The target is an anti-sigma factor antagonist from Kiloniellaceae, or possibly one domain of it. Its binding site is a mostly helical, largely nonpolar surface bordered by charged and polar side chains.

Target sequence: MEYDIGANGSGTVCHLSADLTFNDHEAFRAMLDDAVAQASGEIVLDLSKLEFIDSAGMGMLLVAQERSQSEGWSLAIDKPQGQVQKMLELAKLGQVVTIRS

Starting minibinder, 78 residues long: HLEEARKEANKEAFYELLKALFRLLVVKAQAGESPEEIRAIAQFLIAAAYQFFKKVGTPEEFKALLERIIRELKEELQ

The predicted pose of the binder on its target:
């Protein structure tokens, strides 16, 4: 997993690329820590360039959602594509996490 | 020394991920979701369990993690 963090008006956007798998758990946590340190409102995960996600990656998104509720910020997932979109649809993750097209 | 610390950190990280997937399954089952949706999430859990055995630990450690997760979710979701 690779990422960069930018601004989106009143919030922070994390642009993810490559793959999100178990080996990425430390990088994913560091990414969220950086994003939270920059903003306290909404954090957006831009998945438009993420190519692959497995079950551990799905768990990371769920942990991020749980963390947002505990810490008082909101999480949104933007533009999942291809395999990533299909995995999120299979899990019906949109019922638990805000997903945008 | 460092290998043992990394292994313990990986077990804790996997516990958090696995617990989140279990919570999703339980919540959807309690909401009366269709058997097909329940089955799809259960397949994610099976895939995650397989990755645990490949990357993190032993069957005995996995059993201990499951017992911890089940106990905590029962208290949390009553």

The binder's first helix lies across target residues F22, A56, G59, M60 and L62, while its second meets target D54, S55 and the stretch from M87 to K92. All structures are predicted, and each outcome is computed from the modelled interface rather than measured. Each design mutates the current lead, the best binder so far.

What follows from A to E at position 48, in the second helix, where alanine makes a backbone hydrogen bond with target S55?

Prediction: The design scores above the start and becomes the current lead. E48 rests against target D54 and S55 and hydrogen bonds to both the backbone and side chain of S55. These bonds probably outweigh the cost of bringing two acids together, though contacts also shift elsewhere.

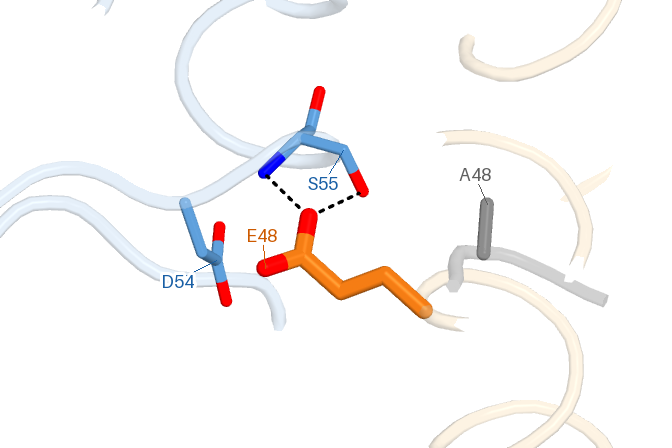
A to E at position 48 near target D54 and S55, with the old binder laid onto the new pose (old side chain gray, new orange, target residues blue). Throughout, dashed lines are the polar contacts of just the one model drawn; the text follows the consensus of the predictions, so the two can differ.

How does A to G at position 20 fare, given that this first-helix alanine only grazes target G59, L62, V63 and E66?

Prediction: Predicted affinity falls sharply, and A20 stays. The variant cannot be placed reliably on the target. Glycine may destabilize the helix, and it removes a methyl group from a close-fitting spot.

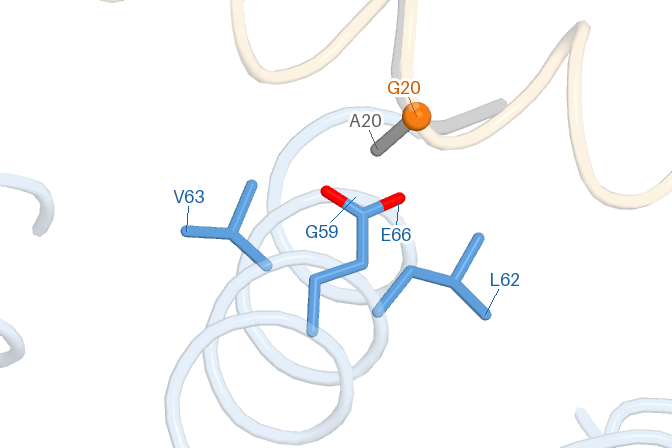
A to G at position 20, laid onto the earlier design's pose, with target G59, L62, V63 and E66.

Binder N10, in the first helix, touches target F22 and hydrogen bonds to target H25. What does N to Q at position 10 do?

Prediction: It scores about level with the current lead and is not kept. Q10 still touches F22 but loses the hydrogen bond, while binder E16 gains a salt bridge to target R29. The lost bond may be minor, or the changes may cancel.

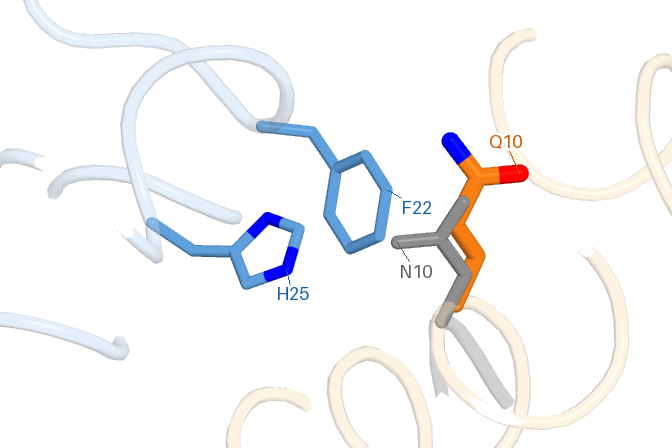
N to Q at position 10, with target F22 and H25.

What about N to I at position 10 together with L to A at position 21? Binder N10 meets target F22 and H25, and binder L21 lies against target S55, M58, G59 and L62.

Prediction: The pair is strongly disfavored by the calculation and is dropped. No dependable bound structure emerges. Losing leucine's broad contact is a plausible cause, but the two mutations cannot be separated here.

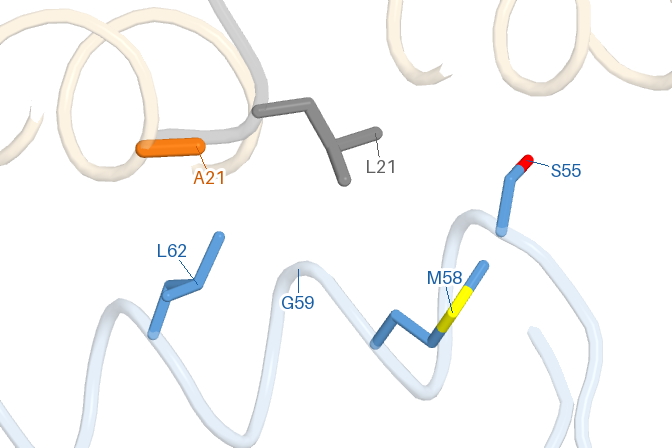
L to A at position 21, with target S55, M58, G59 and L62.

Binder E33, in a loop, forms a salt bridge with target K92 and a hydrogen bond with target Q95. What comes of E to R at position 33?

Prediction: This is expected to be a much weaker binder, so E33 remains. Its position on the target is uncertain, but an arginine here would probably repel target K92, which already has binder K28 nearby.

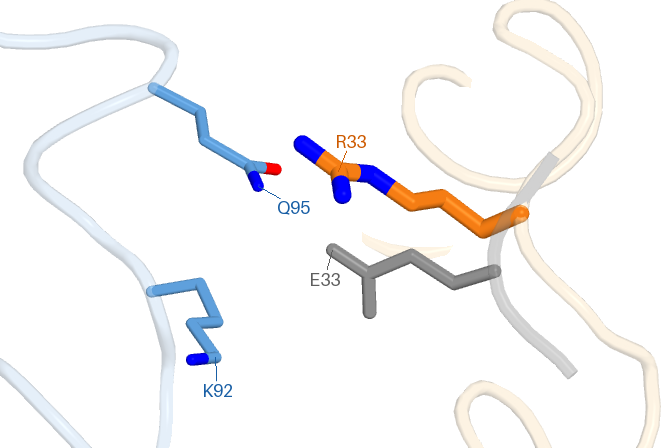
E to R at position 33, with target K92 and Q95.

What is the effect of E to K at position 16, where the first-helix glutamate just brushes target V63?

Prediction: Predicted affinity is essentially unchanged, and the current lead stands. K16 touches V63 just as lightly, suggesting a peripheral position where charge matters little.

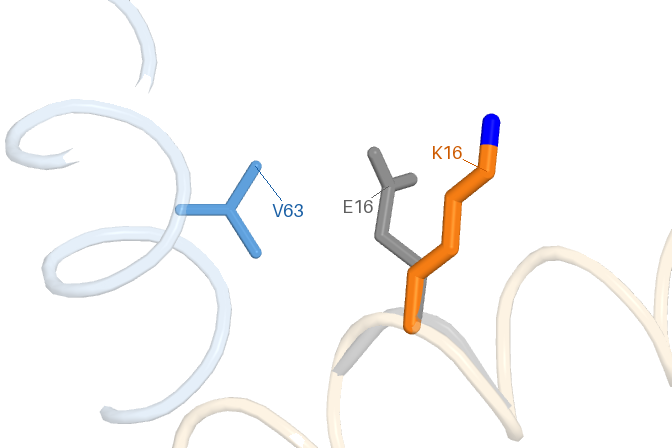
E to K at position 16, with target V63.

Binder K28, in the first helix, sits close to the likewise positive target K92. How does K to L at position 28 compare?

Prediction: Predicted affinity rises greatly, and this becomes the current lead. L28 lies against target K92 and Q95, and binder E37 and I41 also close in on K92. Leucine probably relieves repulsion while covering the nonpolar part of that lysine. Binder E33 loses its bonds to K92 and Q95, so the earlier result with R33 may owe more to added positive charge than to lost bonds.

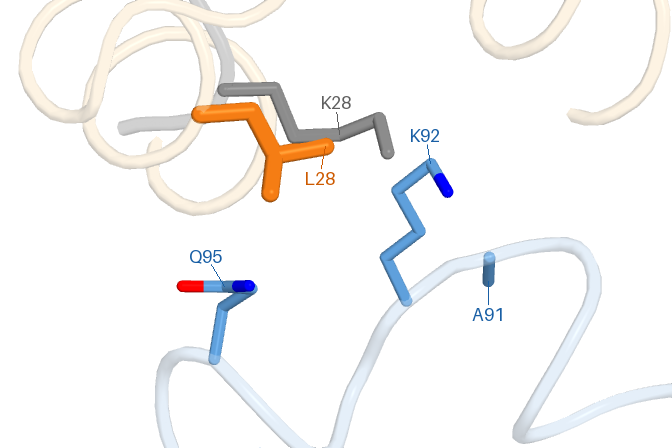
K to L at position 28, with target A91, K92 and Q95.

With binder E16 now resting on target V63, what does E to L at position 16 bring?

Prediction: The calculation has no real preference, and E16 is retained. Although nonpolar, L16 scarcely reaches V63, so it probably buries little extra surface.

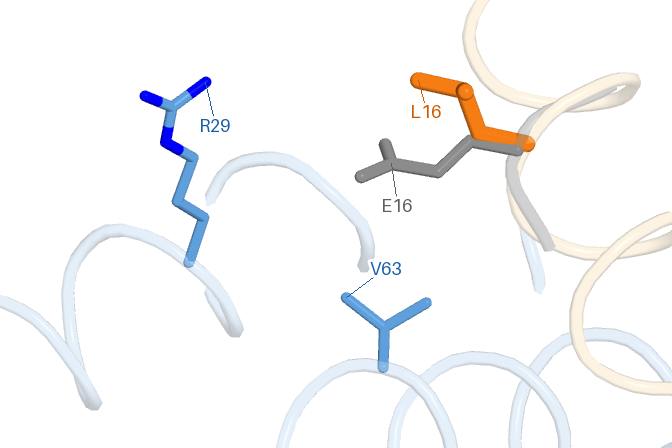
E to L at position 16, with target R29 and V63.

What happens with A to V at position 13 plus F to L at position 52? Binder A13 contacts target F22 and H25 from the first helix, and binder F52 contacts that same F22 from the second.

Prediction: The design scores about the same as the current lead, and neither mutation is kept. V13 holds both contacts, L52 leaves F22 and only skims target D54 and A56, and binder N10 loses its hydrogen bond. Both mutations may be tolerated, or one may offset the other.

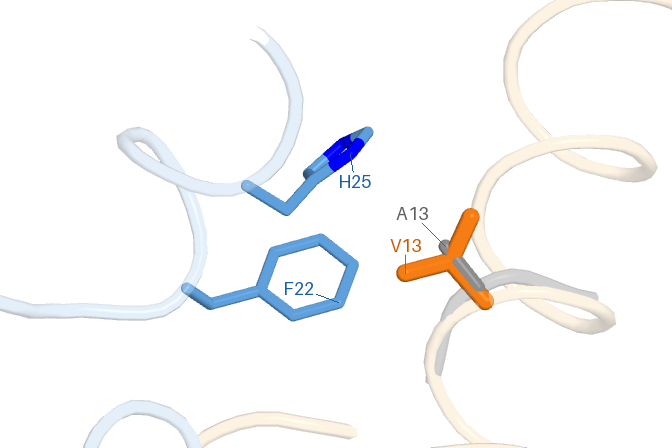
A to V at position 13, with target F22 and H25.

How does E to Q at position 16 fare, removing the charge from the side chain that rests on target V63?

Prediction: Expected binding hardly moves, and the current lead is unchanged. Q16 touches V63 only lightly, and binder E33 regains its salt bridge to target K92. Similar results with K, L and Q suggest that position 16 is permissive.

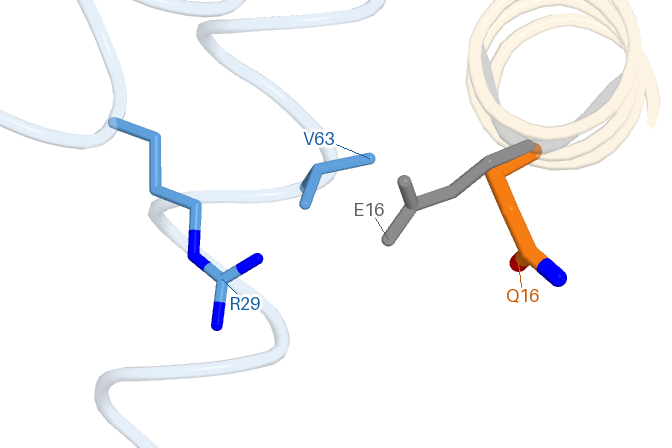
E to Q at position 16, with target R29 and V63.

Binder R23, in the first helix, forms a salt bridge with target E66. What follows from R to K at position 23?

Prediction: The two designs score about evenly, and R23 stays. K23 makes the same salt bridge, so either positive side chain appears to serve.

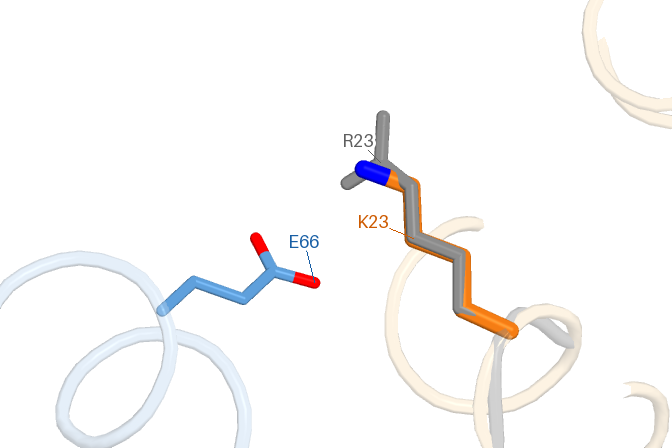
R to K at position 23, with target E66.

What do N to F at position 10 and L to Q at position 28 do together? Binder N10 meets target F22 and H25, while binder L28 covers target K92 and Q95.

Prediction: The design scores below the current lead and is set aside. F10 touches F22 without bonding to H25. Q28 keeps the K92 contact and hydrogen bonds to the backbone of target A91, but leaves Q95, while binder E37 comes away from K92. Poorer nonpolar packing there may be responsible, although F10 could contribute.

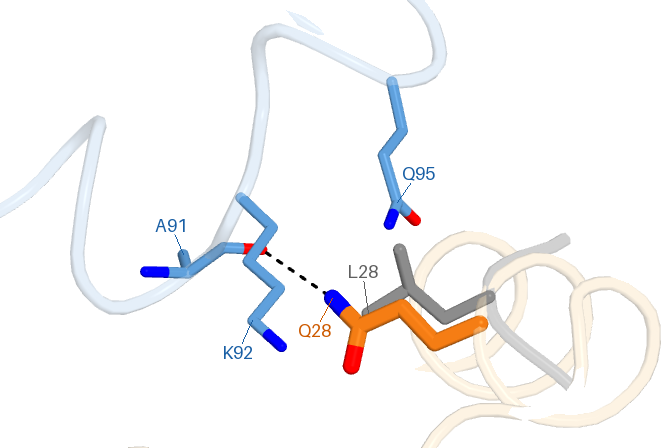
L to Q at position 28, with target A91, K92 and Q95.

What comes of V to I at position 27, where the first-helix valine leans on target V96?

Prediction: Predicted affinity holds roughly steady, and V27 remains. I27 meets the same V96, and its extra carbon appears to find no new partner.

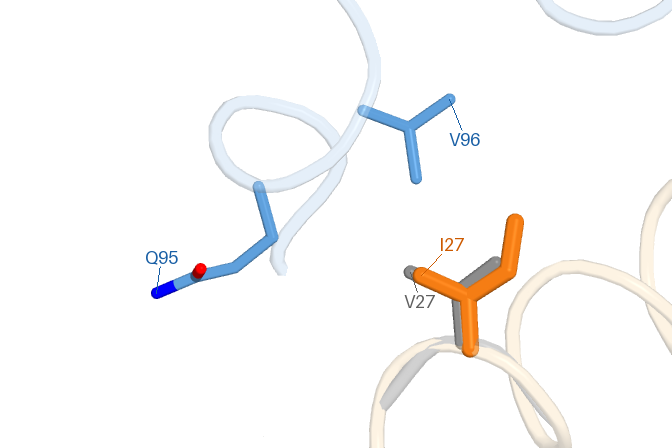
V to I at position 27, with target Q95 and V96.

In the first helix, binder F14 touches target F22, and binder L17 spans target F22, A56, G59 and M60. What about F to I at position 14 with L to N at position 17?

Prediction: The pair is expected to give a weaker binder and is not kept. I14 still touches F22. N17 contacts G59 and hydrogen bonds to the backbone of A56 but gives up F22 and M60, and packing around target A91 and K92 also thins. A polar amide probably suits this nonpolar patch poorly, though neither mutation is tested alone.

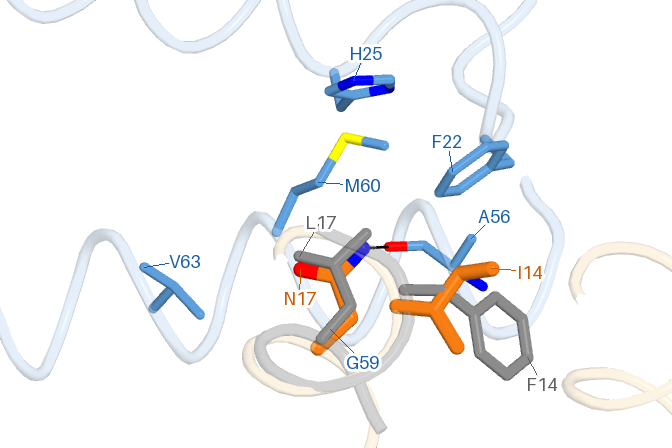
L to N at position 17 and F to I at position 14, with target F22, H25, A56, G59, M60 and V63.

How does F to I at position 14 fare alongside L to F at position 45? Binder F14 touches target F22, while binder L45, in the second helix, only just reaches target S55, M58 and A91.

Prediction: The design is favored by the calculation, and both mutations enter the current lead. I14 keeps the F22 contact, F45 settles against S55 and A91, and binder L24 gains target L93. The larger ring may fill space that leucine left open, but the credit belongs to the pair. The presence of I14 here also points to N17 as the likelier problem in the previous design.

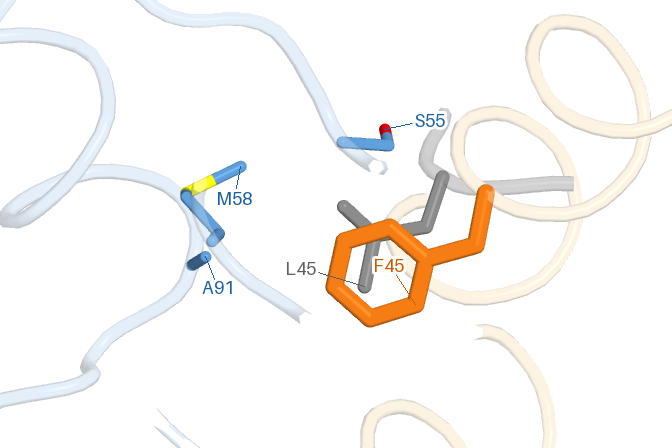
L to F at position 45, with target S55, M58 and A91.

What results from N to Q at position 10 with L to Y at position 17? Binder N10 now touches only target F22, and binder L17 still spans target F22, A56, G59 and M60.

Prediction: Predicted affinity falls, and the current lead stands. Q10 keeps F22, while Y17 keeps F22, A56 and G59 but loses M60. Binder E33 also loses its salt bridge to target K92. Since Q10 alone made little difference earlier, tyrosine is the likelier cause, perhaps being too bulky or too polar for this spot.

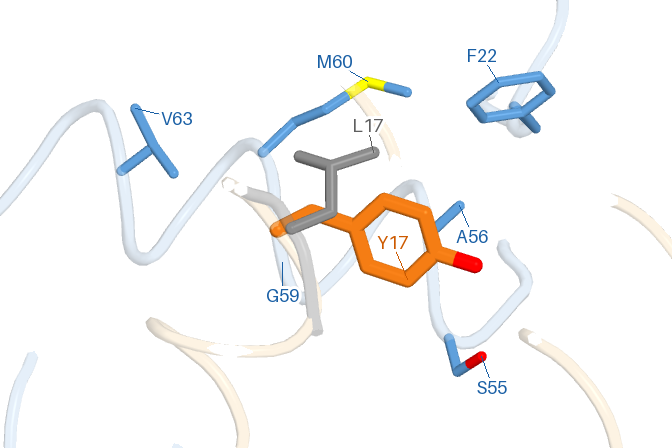
L to Y at position 17, with target F22, S55, A56, G59, M60 and V63.

The best design overall carries F to I at position 14, K to L at position 28, L to F at position 45 and A to E at position 48. It scores far above the start, and its interface is predicted with confidence.

Final sequence: HLEEARKEANKEAIYELLKALFRLLVVLAQAGESPEEIRAIAQFFIAEAYQFFKKVGTPEEFKALLERIIRELKEELQ

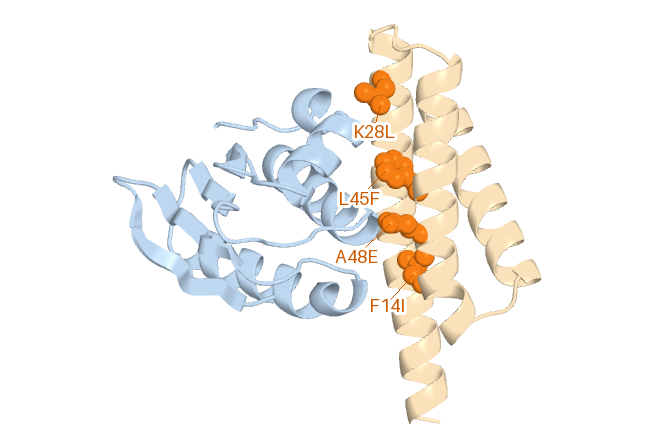
The whole final complex, with the target pale blue, the binder pale orange and the side chains that differ from the start as orange spheres.

Against this target, the predictions favor a nonpolar face on the binder's first helix. Leucines at binder positions 17, 21 and 24 cover the target from F22 across G59 and L62 to V96, with alanine beside them at 20 and leucine at 28 against target K92 and Q95. On the second helix, they favor glutamate at 48 to hydrogen bond with target S55, and phenylalanine at 45, at least when paired with isoleucine at 14. Around the edge, the favored design has acids at binder positions 33 and 37 facing target K92 and a positive residue, R or K, at 23 facing target E66.

Binder position 16 accepts varied side chains, 27 accepts V or I, and 10 accepts N or Q. The predictions disfavor glycine at 20 and positive charge at 28 or 33, near target K92. Less certainly, because the evidence comes from paired mutations, they also disfavor shrinking binder L21, making position 28 polar, or putting a polar or bulky aromatic side chain at 17.